Engineer: The target is a bacterial HepT-like domain-containing protein.

Target sequence: MNLKDLCEEIAIEVELLESVIKEISLLRNDLTEREPTVREKTAAGAFLAQFYGGIENIMKRISLFHSVPMPTGDNWHADLFRRFCQPPYKTLPLLFDEQLAIDMAPFRKFRHVVYHGYGFELDWDRMKEGLAKNDDVFNRFKHKLNEYLNGLEK

Starting minibinder: MNPKEARREIRTILRRLMYALDNGIPLSDEEIEAIREALDEILKADPDAENHVAFLRFLLARIIEQQ

Here is the predicted structure of the unmutated complex.
Amino acid sequence: MNLKDLCEEIAIEVELLESVIKEISLLRNDLTEREPTVREKTAAGAFLAQFYGGIENIMKRISLFHSVPMPTGDNWHADLFRRFCQPPYKTLPLLFDEQLAIDMAPFRKFRHVVYHGYGFELDWDRMKEGLAKNDDVFNRFKHKLNEYLNGLEK
Amino acid sequence: MNPKEARREIRTILRRLMYALDNGIPLSDEEIEAIREALDEILKADPDAENHVAFLRFLLARIIEQQ
Repeated sequence: MNLKDLCEEIAIEVELLESVIKEISLLRNDLTEREPTVREKTAAGAFLAQFYGGIENIMKRISLFHSVPMPTGDNWHADLFRRFCQPPYKTLPLLFDEQLAIDMAPFRKFRHVVYHGYGFELDWDRMKEGLAKNDDVFNRFKHKLNEYLNGLEK
Repeated sequence: MNPKEARREIRTILRRLMYALDNGIPLSDEEIEAIREALDEILKADPDAENHVAFLRFLLARIIEQQ
């Protein structure tokens, strides 16, 4: 994969992420003063999981660009995430400083719970926090991502 | 269709659906069916696109509800 392909694929993921974040914002606004229905809670869980899923897809594309194979084993999702934390693995960029890595942890858990079919058992108080913090976390991630991409274009 | 073509098609469909949602523009029955078929082909071509296809199906359902 060359640099133009990487940038195009990351741009696609960012466009999808921005659309998911817009849906999260609409749902958050609808639920400010009431409890969610079962369908609304399910949608919130799906959107929060899709948010992390998009970030994970970006990590996969960057890994492919650097010729770093996916982690193996049952914990490969967490292992992939750690490769972009301090210290970064091989040639991979630092995308998650210490504080951003801490703030990403709830979103990794949403992804895990939803993907294993336990989405109906998600704690609404935790989801409500995720819906509230999602924009800030994404903007901080996007800043790190753009620093990395700009560094490649040198 | 290879996976790279599937991802470009996802972007095309996303932009079409977001344009329709943002502007309140209905899709014809022919466009709706074409998008459904395209989403099926994308999922066959790229198994990693499952979440993208699910989100695009959600957006399509919203457009149909508006009209």

Analyst: Every structure and outcome here is a computed prediction, not a laboratory measurement.

Engineer: The first mutant carries R7T, R11W, F55Y and F58M. Binder R7 and R11 form salt bridges with target E9 and E15, F55 lies against target S19, V20, E23, F47 and Q50, and F58 touches E23 and F47.

Analyst: Predicted affinity is far lower than the starting design's. No reliable binding arrangement emerges. Losing the arginines may matter, but the mutations cannot be judged separately.

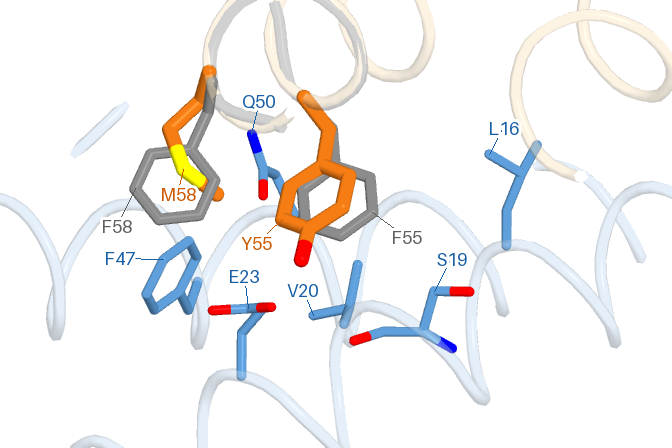
F55Y and F58M overlaid on the earlier pose near V20, E23 and F47, with old side chains gray, new ones orange and target residues blue. Each close-up shows one of several predicted models, with close polar atoms joined by dashes; some don't hold up in repeat predictions, and the text doesn't count them.

Engineer: What about K4E, R7N, L14V and R15I? K4, R7 and R15 pair with target D5, E9 and E15, while L14 touches E15 and L16.

Analyst: This scores far below the start, with no dependable pose. Stripping positive charge from helix 1 probably suits this acidic surface poorly.

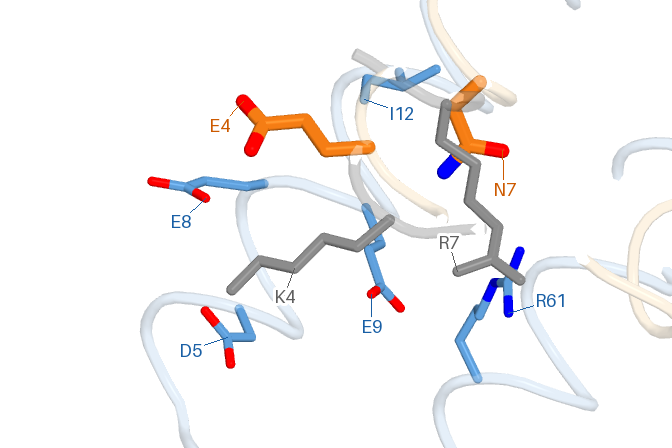
R7N and K4E near target D5, E8, E9 and R61.

Engineer: And F55N alone, replacing the ring beside target V20 and F47?

Analyst: It is predicted to be strongly deleterious. Asparagine hydrogen-bonds to target S19 and the L16 backbone, but that apparently cannot replace the ring's broad packing.

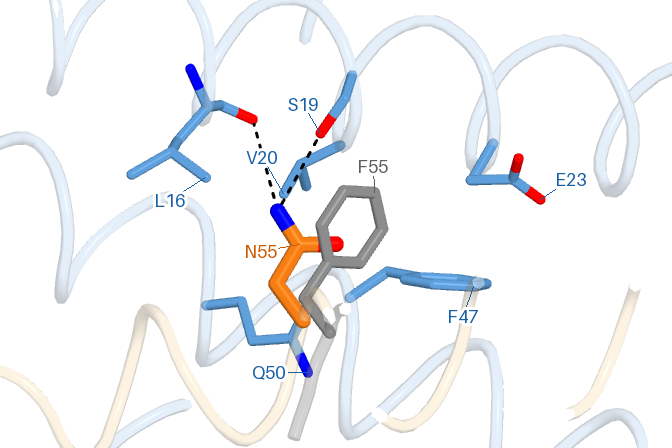
F55N among target L16, S19, V20 and F47.

Engineer: Take N51M with R62Y. N51 grazes target Q50 and R111, and R62 forms a salt bridge with target E23.

Analyst: The pair is expected to hurt badly. The binder's placement becomes uncertain, so contacts cannot tell us why.

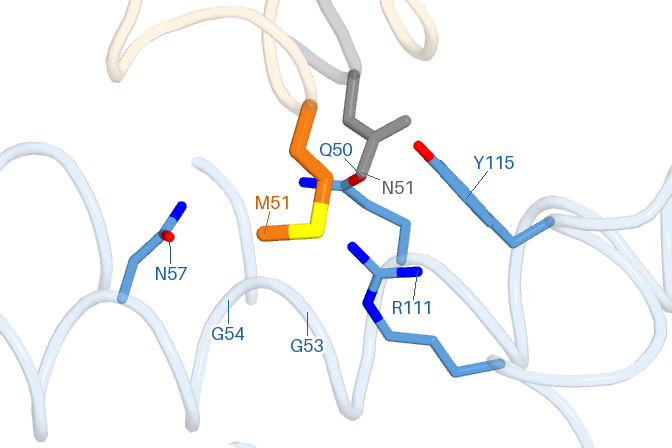
N51M near target Q50, G53 and R111.

Engineer: How does R11E fare? That arginine rests on target I12 and pairs with E15.

Analyst: Predicted affinity is much lower, and no convincing pose remains. A glutamate here would probably be repelled by target E8 and E15.

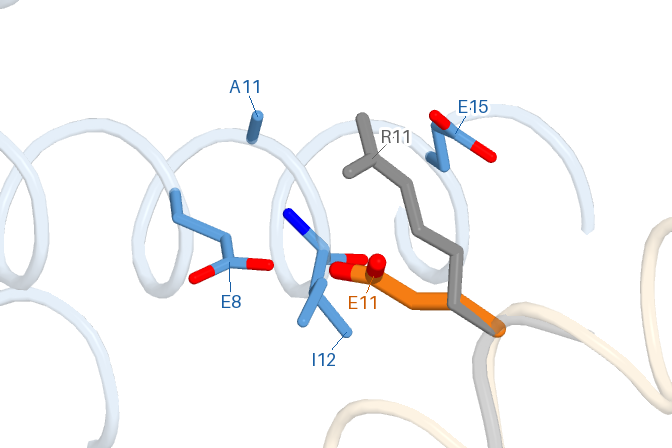
R11E overlaid on the earlier pose beside target E8, I12 and E15.

Engineer: And the same reversal at R7E? R7 pairs with target E9 but also lies against the like-charged R61.

Analyst: It scores far below the start, again without a trustworthy pose. Repulsion from target E9 plausibly outweighs any attraction to R61.

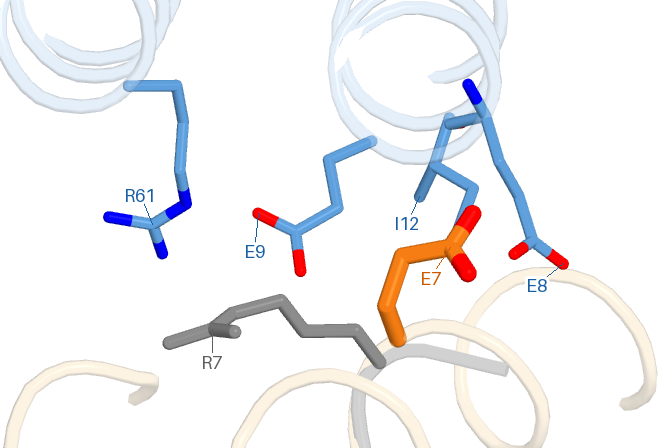
R7E overlaid on the earlier pose near target E9 and R61.

Engineer: What does F58M do alone? The phenylalanine touches target E23 and F47.

Analyst: Predicted affinity is much higher, making this the incumbent. Methionine leaves E23 and settles against target A43, A46 and F47, while binder N51 gains contact with target G53. A flexible chain seems to fit this nonpolar patch better than a rigid ring. The first mutant's companion mutations evidently masked that benefit.

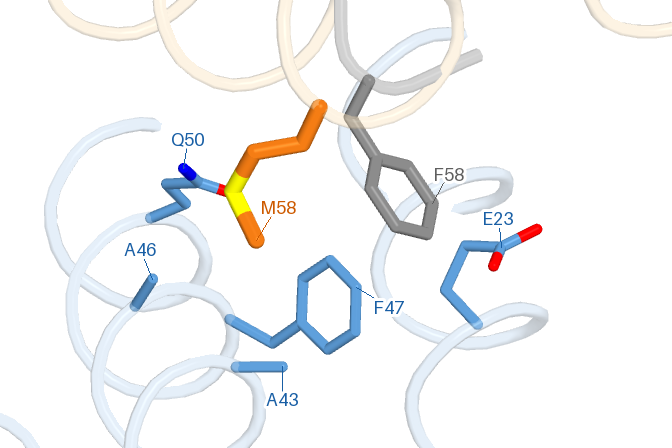
F58M with target E23, A43, A46 and F47.

Engineer: On that background, consider I10A and M18R. I10 touches target L16, and M18 rests on S19 and K22.

Analyst: The pair is predicted to be beneficial and is carried forward. A10 has no lasting target contact, while R18 hydrogen-bonds to target S19 and pairs with E23. Those bonds may outweigh the nearby positive charge of target K22, though neither mutation is isolated.

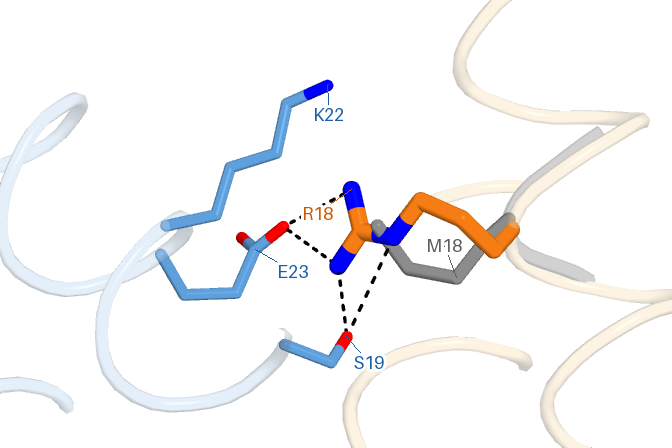
M18R beside target S19, K22 and E23.

Engineer: Next come I25V, H52N, F55Y and E65D. Loop residue I25 has no steady contact, H52 touches target E13 and L16, F55 lies across the V20 and F47 patch, and E65 brushes target R39.

Analyst: This scores above the incumbent and replaces it. Y55 keeps most of the ring's packing and adds hydrogen bonds to target S19 and the S19 and V20 backbone. N52 hydrogen-bonds to target E13, D65 pairs with R39, and V25 remains out of contact. Binder L56 also reaches target L16. The added polar bonds are a plausible explanation, but no single mutation can take credit.

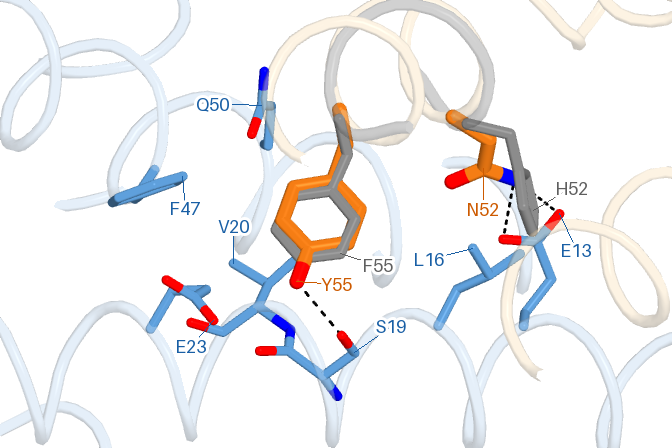
F55Y and H52N near target E13, L16, S19, V20 and F47.

Engineer: What of A20S, N51D, N52H and M58Q? A20 makes no stable contact, N51 bonds to the target's Q50 backbone, N52 bonds to E13, and M58 covers A43, A46 and F47.

Analyst: Together they are expected to hurt severely. S20 stays uninvolved and H52 keeps the E13 bond. D51 switches to target R111, and Q58 hydrogen-bonds to Q50. Giving up the nonpolar packing at 58 is one likely cost.

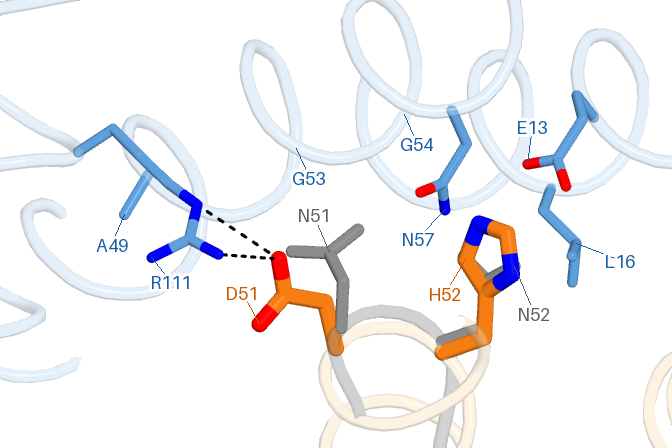
N51D and N52H near target E13, L16 and R111.

Engineer: Now K4Y and M58I, changing the partner of target D5 and that same methionine?

Analyst: The pair is predicted to be neutral, so the incumbent stays. Y4 hydrogen-bonds to target D5 and packs against D5 and E9. I58 retains only F47. Both may be adequate substitutes, or a gain may offset a loss.

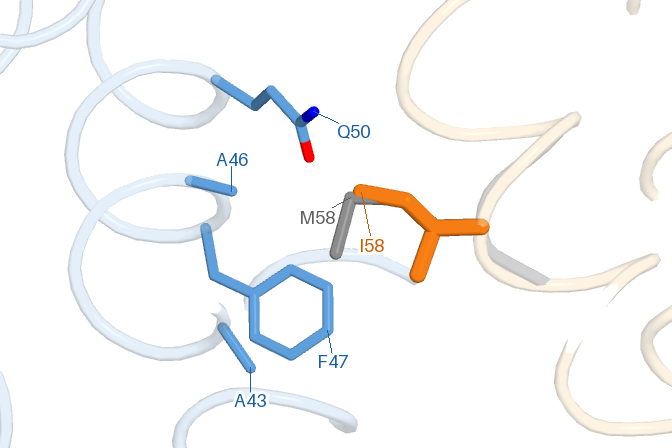
M58I facing target A43, A46 and F47.

Engineer: Consider R7N, L56A, L59Q and D65N. The old residues contact target E9 and R61, L16, E23, and R39, respectively.

Analyst: Predicted affinity is far lower. The binder shifts, N7 and Q59 only skim the target, and A56 and N65 lose steady contact. Thinning both packing and salt bridges probably costs more than new pairings elsewhere recover.

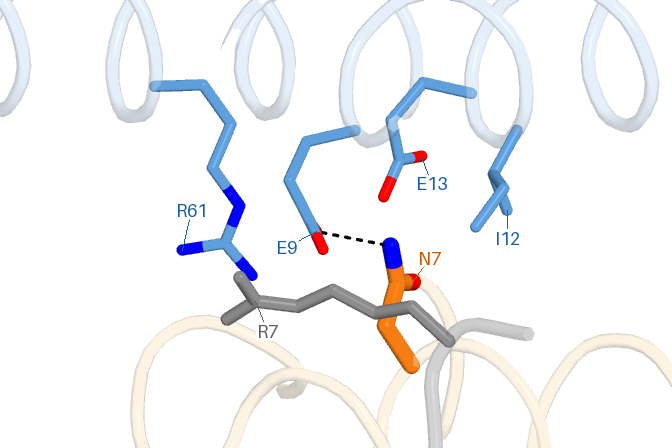
R7N near target E9, I12, E13 and R61.

Engineer: How about R18Q and Y55H? R18 bonds to target S19 and E23, and Y55 combines ring packing with hydrogen bonds around S19.

Analyst: This scores level with the incumbent and is not adopted. Q18 scarcely reaches S19, suggesting the arginine is dispensable here. H55 still packs on target V20 and F47 and hydrogen-bonds to S19 and Q50, so another polar ring seems to serve.

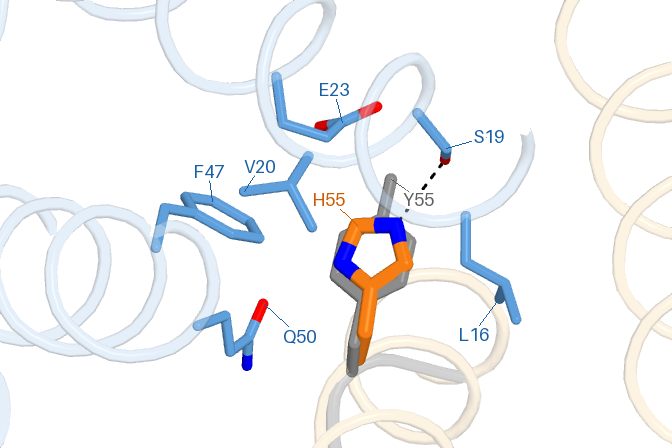
Y55H among target S19, V20, F47 and Q50.

Engineer: And R7L with R62I, replacing the partners of target E9 and E23?

Analyst: Predicted affinity is about unchanged, and the incumbent stands. L7 packs against target E9, I12 and R61, while I62 makes only glancing contact. Neither salt bridge appears essential here. At 7, packing may compensate for the lost charge.

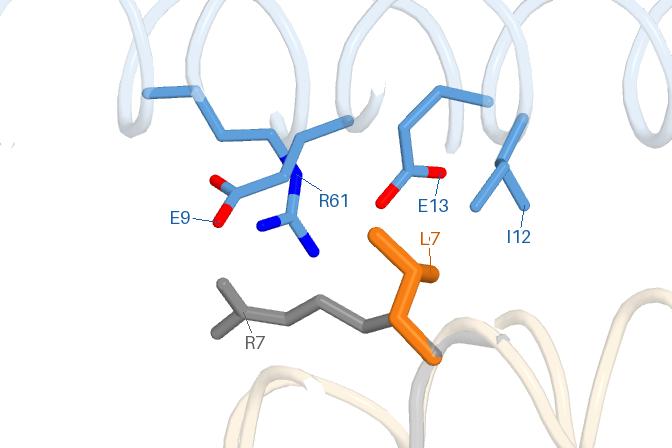
R7L against target E9, I12 and R61.

Engineer: Take R11N, E50L, Y55K and R62L. R11 pairs with target E8 and rests on I12 and E15, E50 touches Y115, Y55 spans S19 to F47 across the surface, and R62 pairs with E23.

Analyst: The set is predicted to be highly deleterious. N11 keeps only target I12, L50 disengages, K55 retains just V20 and Q50, and L62 merely packs on E23. Losing R11 and the ring are the likeliest causes, given the single mutants at those positions.

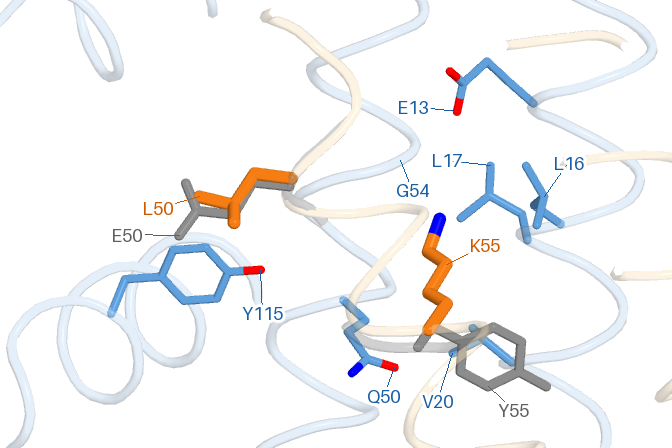
Y55K and E50L near target V20, Q50 and Y115.

Engineer: What about R7Y, Y55D, M58V and R62E? These replace the partners of target E9 and E23, along with the ring and methionine that share F47.

Analyst: It scores far below the incumbent, with no credible pose. Removing the ring and placing acids near target E23 could both contribute.

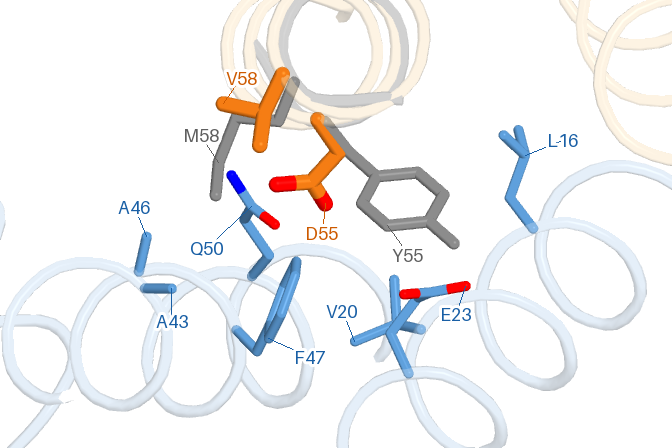
Y55D and M58V overlaid on the earlier pose near target E23, A46 and F47.

Engineer: And R18K, N51S, Y55H and D65E? R18 engages target S19 and E23, N51 the Q50 backbone, Y55 the patch around V20, and D65 R39.

Analyst: The expected effect is neutral, leaving the incumbent in place. K18 loses steady contact, but S51 keeps the backbone bond, H55 bonds to target S19 and Q50 while packing on V20, and E65 still pairs with R39. Preserving those roles probably explains the tolerance.

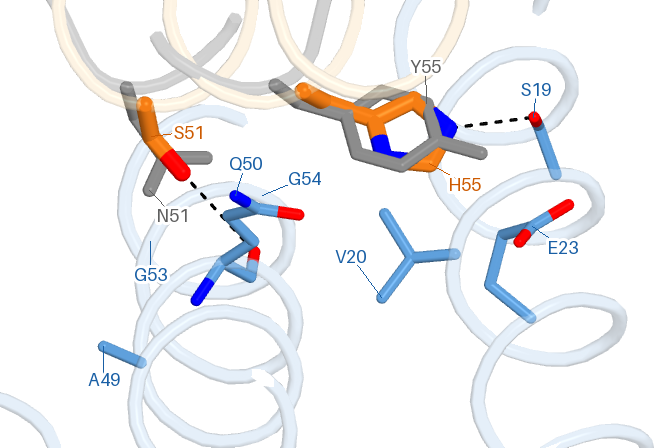
Y55H and N51S near target S19, V20, Q50 and G53.

Engineer: Which design comes out best, and what does this target want?

Analyst: The best carries I10A, M18R, I25V, H52N, F55Y, F58M and E65D. Its modelled interface is confident, and its predicted affinity is far higher than the start's.

Final sequence: MNPKEARREARTILRRLRYALDNGVPLSDEEIEAIREALDEILKADPDAENNVAYLRMLLARIIDQQ

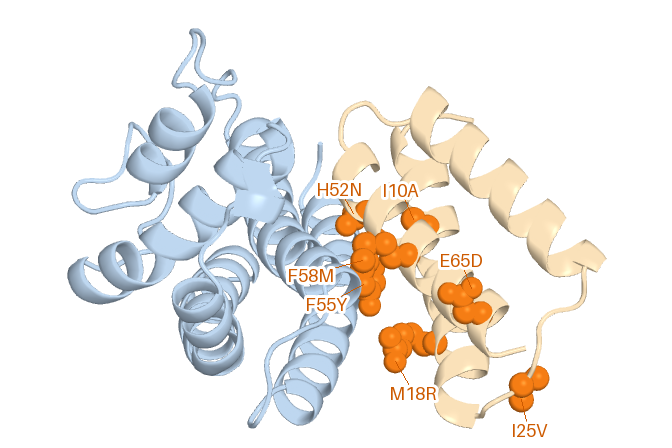
The whole final complex, with the target pale blue, the binder pale orange and side chains that differ from the start as orange spheres.

Analyst: The predictions favor an aromatic ring at binder position 55, over target V20, F47 and Q50. Tyrosine and histidine both fit and can also bond to S19. Position 58 favors an aliphatic chain, with methionine reaching target A43, A46 and F47, and isoleucine tolerated alongside K4Y.

Helix 1 faces target D5, E8, E9 and E15, and favors positive charge, notably arginine at 11, although leucine can serve at 7. Supporting contacts come from small hydrogen-bonding residues at 51 and 52, leucines at 56 and 59, and an acid at 65 facing target R39. Positions 4, 18 and 62 look more forgiving.

The predictions argue against acids at 7 or 11, against removing the ring at 55, and against trading nonpolar packing for a hydrogen bond alone.